User: The target is an HPt domain-containing protein from Pedobacter, and the binder is a nanobody. Where do they meet?

Target: MPQPNSYTAPEYEYIDLSYIETLSNGDLAFEKEIVEIFIDQILEDLHLLNTNFNEGNFNQLKQSAHYMLPSISILGLENKLKTELEALDTLDAPYKILKKHVHTITMVCQKARKEAISLVHTL

Starting nanobody: QLQLVESGGGLVQAGGSMRLSCAASRNIGFLLMGWHRQAPGKQRELVAKIFRTATSYADSVKGRFTISRDNTKNTVYLQMNSLKVEDTAVYYCAADDIDTGEDYWGQGTQVTVSS

Co-folded model of the target and the binder:
Amino acid sequence: MPQPNSYTAPEYEYIDLSYIETLSNGDLAFEKEIVEIFIDQILEDLHLLNTNFNEGNFNQLKQSAHYMLPSISILGLENKLKTELEALDTLDAPYKILKKHVHTITMVCQKARKEAISLVHTL
Amino acid sequence: QLQLVESGGGLVQAGGSMRLSCAASRNIGFLLMGWHRQAPGKQRELVAKIFRTATSYADSVKGRFTISRDNTKNTVYLQMNSLKVEDTAVYYCAADDIDTGEDYWGQGTQVTVSS
């Protein structure tokens, strides 16, 4: 049953495209390149974040959280992870809480990455 | 705080080339950088933007202008080739801080293309 393409794109559970659509200003090739950068960069960010946490390198953990902010923000994840990222950026929480924050950041970013991969195939 | 300073503008003959520079006061590696222009009597328009390796251009300048950056110098460039009289404008460097949503602007540099 073919119909004209009148369907809206599915809403994503984790990523929010409103900011990137403002930045791209209708340039879908630019938007796709930015999403591809996120897909690659977030893996490196998560690896570094978890390595520094597990090894007890808390100054480097702070730097890792700070370096993640542009990637987090460009696909709208900051609102889901603001508390966690601020705690890691300032080291303003007990160890048990920091561990939970690292876990939450990792899980949210991994799910967002899967959504971003799906998005790239539609662009 | 981020300060942006443009340089490289001036007078050039149609068909010529010119390179604009935008020096930033701090690291620009994670910012969306761009060039806008405002011709006399017209609204400011986007010319080119760059985020990491991704670039985008206005249709009127595609194939003639190239945006690039040198992160070691915290500088963004606009290479303008095959210049036309209609490229005459004040050119502004801009940066968008993705985390805060704040934008920053330089004071502009005049480019005048004479026939």

Expert: The site is mostly helical. It includes the target's Tyr19, Leu23, Phe30, Ile34, Ile37, Pro70 and Ile74, along with polar residues such as Asp27, Glu33 and Ser73. All three CDR loops of the nanobody reach it. Numbering is sequential along each chain rather than by an antibody scheme, and both chains have a Phe30.

Every structure here is modelled, and every binding outcome is a prediction, not a measurement. Each variant edits the best nanobody so far, called the parent, and is compared with it.

User: Does Ser56→Tyr leave affinity intact?

Expert: No, predicted affinity drops. Ser56 in CDR2 hydrogen-bonds to target Asp27 and rests against target Phe30. With tyrosine, the binder cannot be placed reliably, perhaps because the ring is too large for that spot.

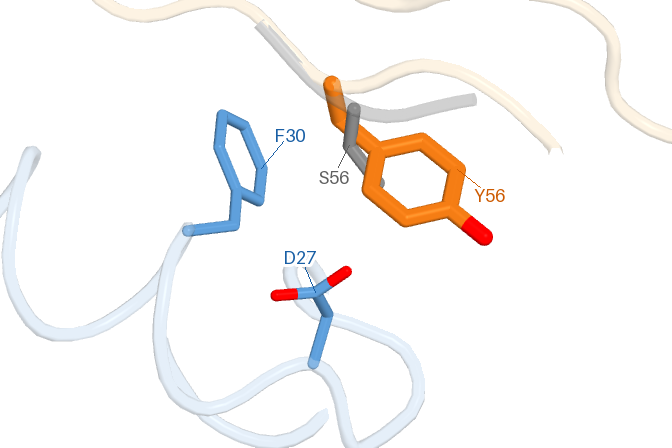
Ser56→Tyr beside target Asp27 and Phe30, with the old side chain gray, the new one orange and target residues blue. In every panel, a dashed line is a polar contact in that particular model; some don't hold up in repeat predictions, and the text doesn't count them.

User: Can you tell me whether Phe51→Asn damages the interface?

Expert: Yes, binding likely suffers. Phe51 in CDR2 lies against target Ile34 and Ile74, and the variant has no dependable binding arrangement. A small polar amide probably covers those hydrophobic side chains poorly.

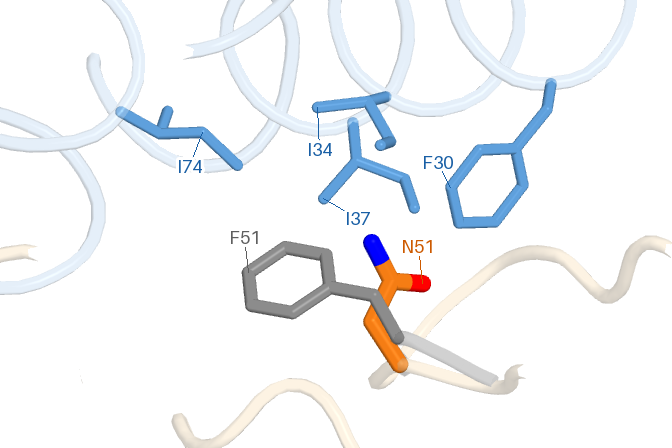
Phe51→Asn laid onto the parent's pose, with target Phe30, Ile34, Ile37 and Ile74.

User: Report the expected outcome of Phe51→Tyr + Ile98→Val.

Expert: Binding is likely improved, and this variant becomes the parent. Tyr51 keeps an aromatic ring against target Ile34 and Ile74. In CDR3, the shorter Val98 retains target Tyr19 and Ile74 but gives up Ser73. These contacts don't explain the gain, and neither edit can be credited alone.

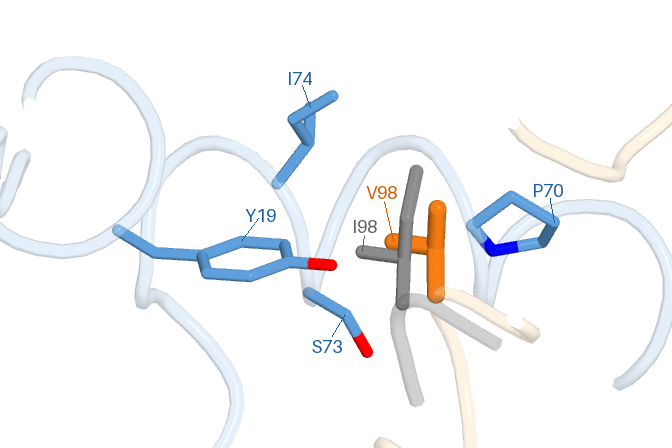
Ile98→Val among target Tyr19, Pro70, Ser73 and Ile74.

User: Does Thr53→Ile + Val98→Tyr preserve affinity?

Expert: No, computed affinity falls. In the parent, Thr53 of CDR2 only grazes target Ile37, while Val98 sits against target Tyr19 and Ile74. The variant's placement is uncertain. Tyrosine may overfill the valine's space, though either edit could be responsible.

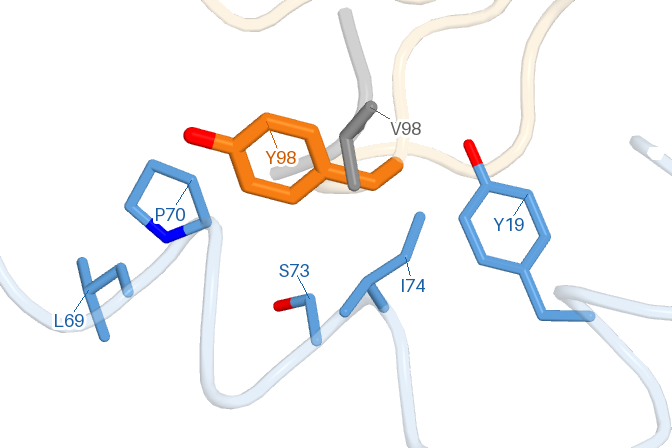
Val98→Tyr with target Tyr19, Leu69, Pro70, Ser73 and Ile74.

User: Would Phe30→Leu + Arg52→His damage the interface?

Expert: No, binding likely holds, and without a gain the parent stays. Leu30 in CDR1 keeps the contact with target Pro70, and His52 in CDR2 keeps that with target Ile37. Binder Tyr51 also reaches that isoleucine, while binder Thr55 loses a backbone hydrogen bond to target Glu33.

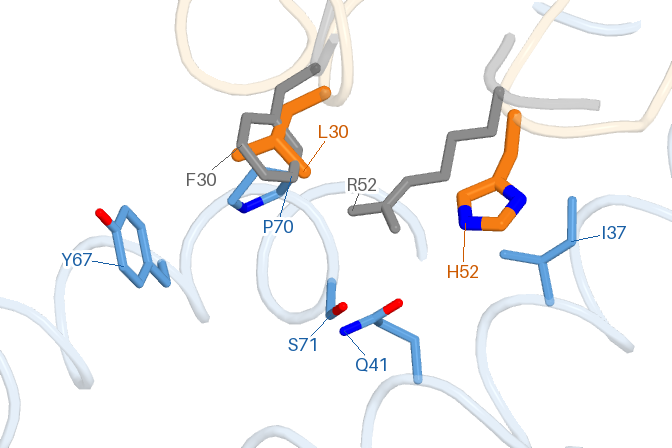
Phe30→Leu + Arg52→His near target Ile37, Gln41, Tyr67 and Pro70.

User: What is expected of Arg52→Tyr relative to the parent?

Expert: Binding is likely comparable. Tyrosine leans on target Ile37 as arginine does, suggesting that this contact needs no positive charge. Binder Thr55 again loses its bond to target Glu33, at no evident cost.

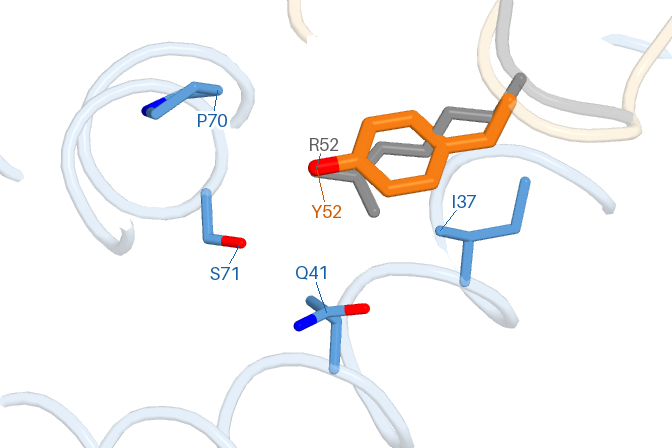
Arg52→Tyr with target Ile37, Gln41, Pro70 and Ser71.

User: Does Leu32→Tyr leave affinity intact?

Expert: No, predicted affinity drops sharply. Leu32 in CDR1 nestles against target Leu23 and Phe30, and no convincing complex emerges with tyrosine. The longer, rigid side chain probably cannot fit this hydrophobic patch.

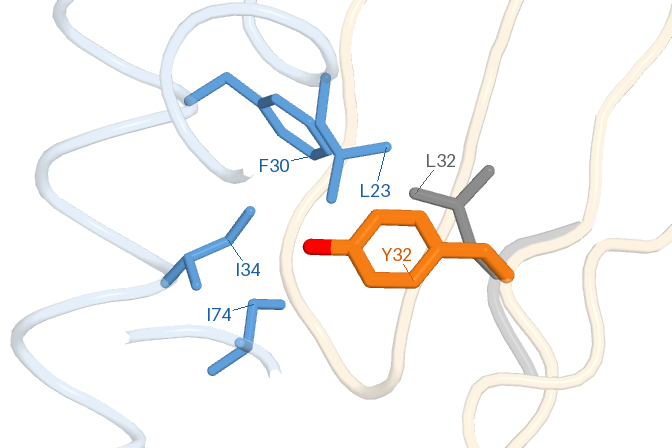
Leu32→Tyr laid onto the parent's pose, with target Leu23, Phe30, Ile34 and Ile74.

User: Can you tell me whether Phe30→Trp + Arg52→Met harms the interface?

Expert: No, binding likely holds. Trp30 keeps target Pro70 and adds Tyr67, while methionine takes over arginine's contact with target Ile37. The extra aromatic surface brings no net benefit in this pair, so the parent stays.

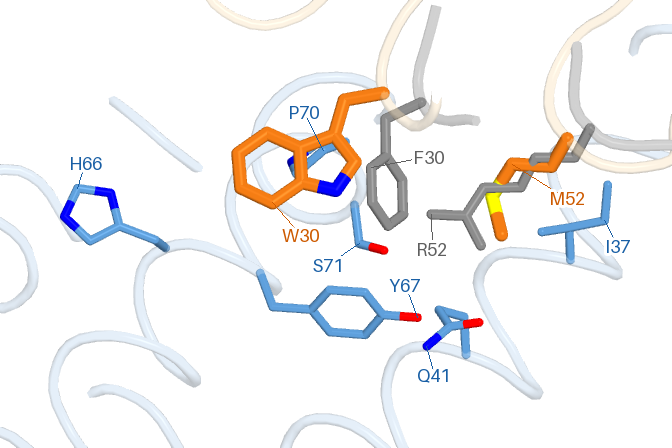
Phe30→Trp + Arg52→Met near target Ile37, Gln41, Tyr67 and Pro70.

User: Report the expected outcome of Ser56→Arg.

Expert: Binding is likely impaired. Serine's hydrogen bond to target Asp27 and contact with target Phe30 give way to an unsettled complex. Arginine could in principle pair with the aspartate, but both it and tyrosine fare worse, which suggests that small size matters here.

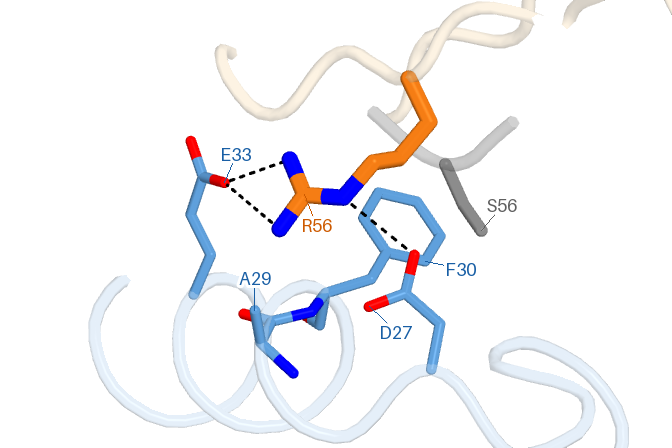
Ser56→Arg beside target Asp27, Ala29, Phe30 and Glu33.

User: Is affinity preserved with Tyr51→Asp?

Expert: No, modelled affinity falls steeply. The ring covering target Ile34 and Ile74 is gone, and the binder has no reliable placement. Together with the asparagine variant, this suggests that small polar groups suit the patch poorly, with a buried charge probably adding to the cost.

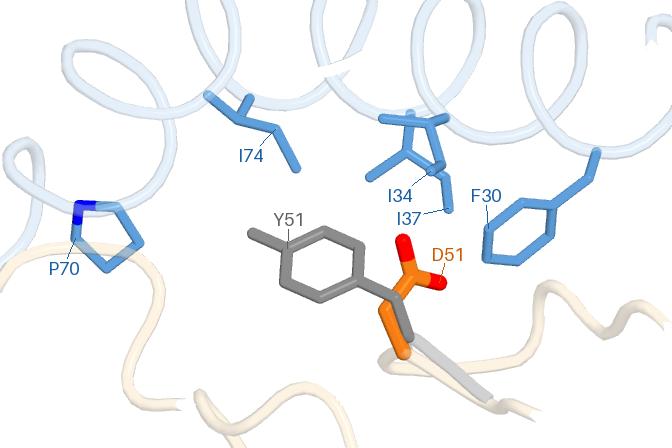
Tyr51→Asp laid onto the parent's pose, with target Phe30, Ile34, Ile37 and Ile74.

User: Would Tyr57→Arg damage the interface?

Expert: No, binding likely holds. Tyr57 in CDR2 only brushes target Asp27, and arginine makes no lasting contact, so there seems little to lose or gain.

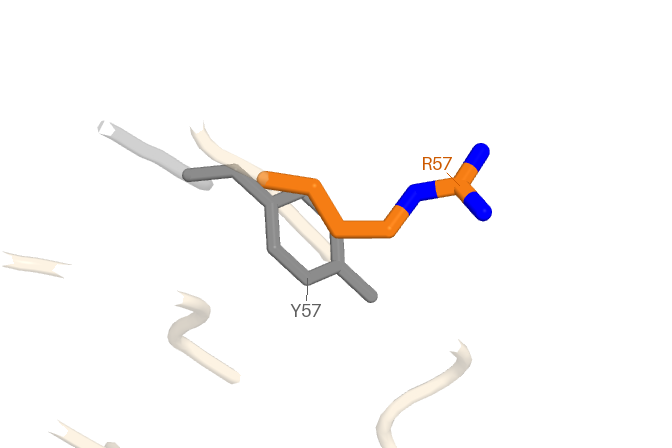
Tyr57→Arg, with no target residue close enough to draw.

User: How is Leu32→Arg expected to compare with the parent?

Expert: Binding is likely much impaired. Leucine's fit against target Leu23 and Phe30 is replaced by a poorly defined complex. Arginine and tyrosine are both larger and more polar than leucine, so either crowding or buried polarity could explain the two losses.

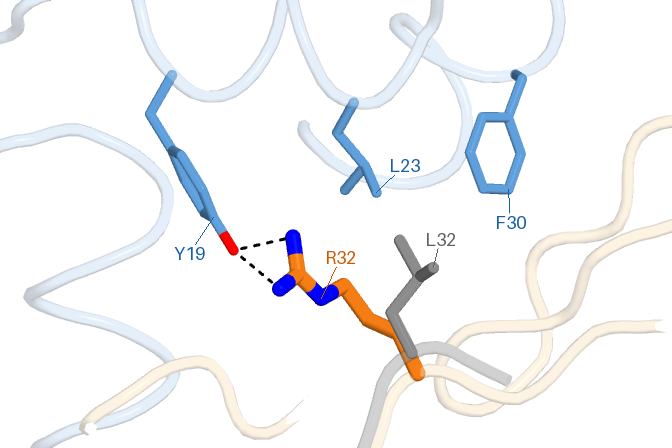
Leu32→Arg near target Tyr19, Leu23 and Phe30.

User: Does Asp99→Ala leave affinity intact?

Expert: Predicted affinity actually rises greatly, making this the parent. Asp99 in CDR3 contacts target Pro70. Alanine touches both Leu69 and Pro70, and its backbone hydrogen-bonds to target Ser73, although binder Thr55 loses its bond to target Glu33. Removing a charge from beside nonpolar residues plausibly lets the loop settle more easily.

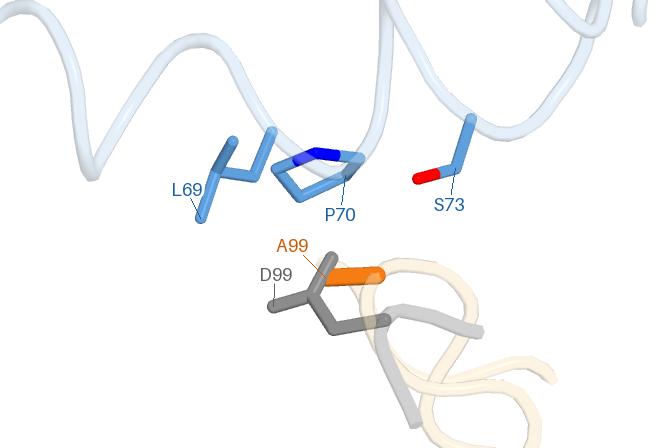
Asp99→Ala with target Leu69, Pro70 and Ser73.

User: Can you tell me whether Gly101→Lys damages the interface?

Expert: No, it likely benefits binding, and it is carried forward. Gly101 in CDR3 scarcely reaches target Tyr19. Lysine lies along target Tyr19 and Ser73, hydrogen-bonds to that serine's backbone and forms a salt bridge with target Glu78. Its length and charge appear to recruit surface beyond glycine's reach.

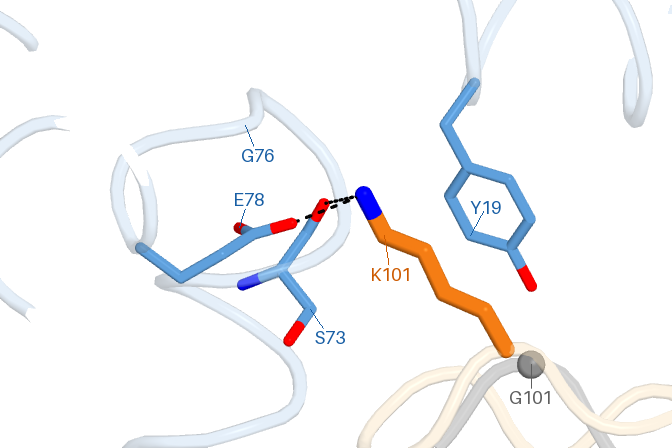
Gly101→Lys with target Tyr19, Ser73, Gly76 and Glu78.

User: Report the expected outcome of Asp97→Ile.

Expert: Binding is likely comparable, so the parent stays. Asp97 in CDR3 just skims target Tyr19, and isoleucine finds no stable partner. Binder Asp96 gains a hydrogen bond to that tyrosine, without a clear benefit.

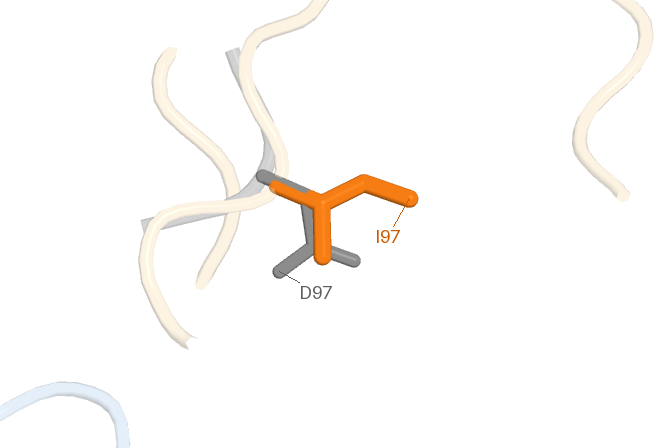
Asp97→Ile, with no target residue near enough to show.

User: Does Phe30→Pro preserve affinity?

Expert: Yes, predicted affinity is intact, though the edit is not kept. The binder's Phe30 touches target Tyr67 and Pro70 in this parent. Proline retains only Pro70, while binder Val98 gains contact with target Tyr19. An aromatic ring seems dispensable here.

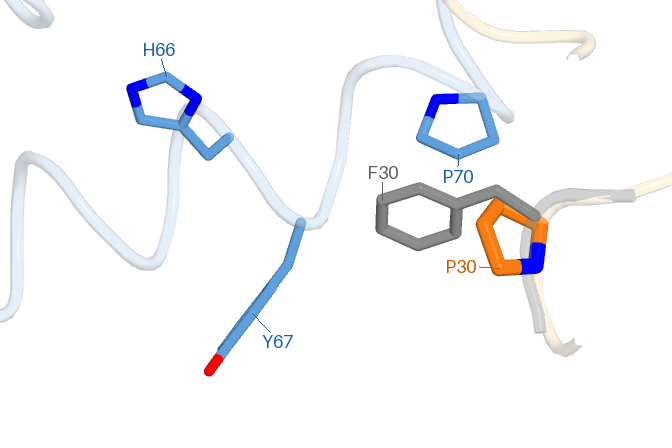
Phe30→Pro beside target His66, Tyr67 and Pro70.

User: Would Ala54→Arg + Val98→Thr harm the interface?

Expert: Yes, binding likely suffers. Arg54 in CDR2 keeps alanine's contacts with target Phe30 and Glu33. Thr98 trades valine's contacts with target Pro70 and Ile74 for Tyr19, and binder Leu46 picks up target Asn25. Lost hydrophobic packing at position 98 is a plausible cause, but arginine's bulk may contribute.

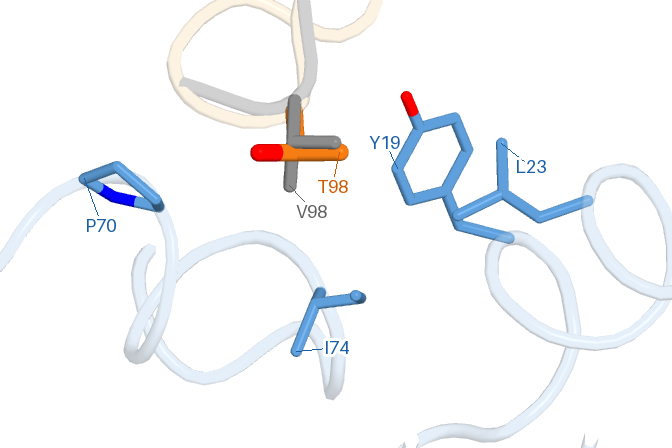
Val98→Thr among target Tyr19, Leu23, Pro70 and Ile74.

User: What is expected of Phe30→Gly + Asp96→Trp?

Expert: Binding is likely improved, and this becomes the parent. Gly30 gives up target Tyr67 and nearly all contact with Pro70. In CDR3, Trp96 keeps aspartate's contact with target Leu23 and adds a hydrogen bond to target Tyr19. Binder Val98 gains packing and a backbone hydrogen bond with that tyrosine, while binder Tyr51 and Lys101 lose packing against target Ile37 and Ser73, respectively. An indole may suit the leucine better than a carboxylate does, but neither edit is tested alone.

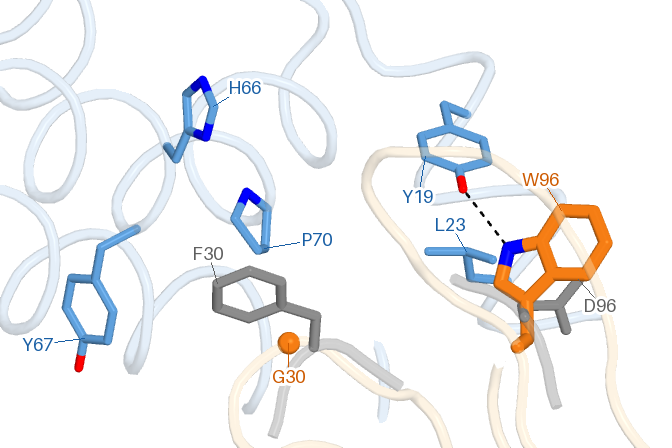
Phe30→Gly + Asp96→Trp with target Tyr19, Leu23, Tyr67 and Pro70.

User: Does Thr53→Val + Ala54→Ser leave affinity intact?

Expert: No, computed affinity drops sharply. Thr53 only grazes target Glu33 and Ile37, whereas valine settles against Ile37. Ser54 keeps alanine's contacts with target Phe30 and Glu33 and adds a hydrogen bond to the glutamate. These contacts don't explain the loss, and neither edit can be singled out.

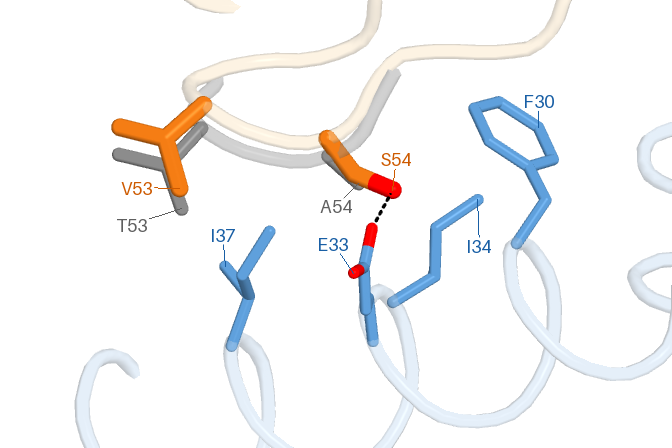
Thr53→Val + Ala54→Ser near target Phe30, Glu33, Ile34 and Ile37.

User: Which design ranks best overall?

Expert: The one carrying Phe30→Gly + Phe51→Tyr + Asp96→Trp + Ile98→Val + Asp99→Ala + Gly101→Lys. It is predicted to bind far better than the start, and its interface is modelled with confidence.

Final nanobody: QLQLVESGGGLVQAGGSMRLSCAASRNIGGLLMGWHRQAPGKQRELVAKIYRTATSYADSVKGRFTISRDNTKNTVYLQMNSLKVEDTAVYYCAAWDVATKEDYWGQGTQVTVSS

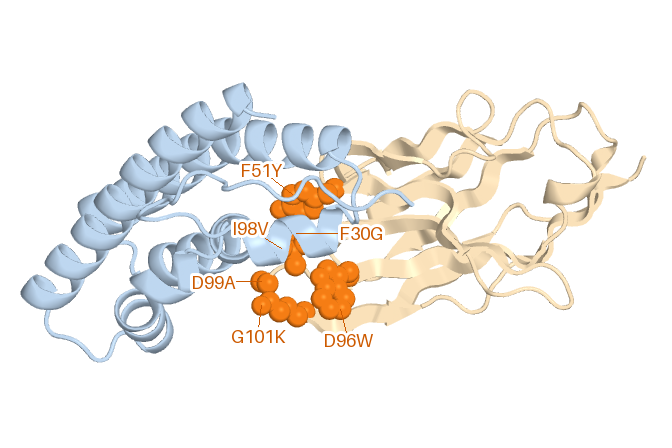
The whole final complex, with the target pale blue, the binder pale orange and side chains that differ from the start as orange spheres.

User: What does this target want from a binder?

Expert: The predictions favor well-sized hydrophobic side chains over its nonpolar surface: leucine at binder position 32 against target Leu23 and Phe30, an aromatic ring at 51 against target Ile34 and Ile74, and valine at 98 among target Tyr19, Pro70 and Ile74. Around target Phe30, the best design retains binder Ala54, Ser56 and Lys49. The serine hydrogen-bonds to target Asp27, and the lysine, never varied, to the backbone of target Leu23.

In CDR3, they favor a small, uncharged alanine at 99 beside target Leu69 and Pro70, and lysine at 101, although the final model keeps only its contact with target Tyr19 and not the salt bridge. Tryptophan at 96, meeting target Tyr19 and Leu23, is favored together with glycine at 30. Binder positions 30, 52, 57 and 97 tolerate the replacements tried.

The predictions argue against large side chains such as tyrosine or arginine at 32 and 56, and against small polar or acidic ones at 51. Edits at 53 and 54, and bulky or polar residues at 98, also call for caution, though that evidence comes only from paired edits.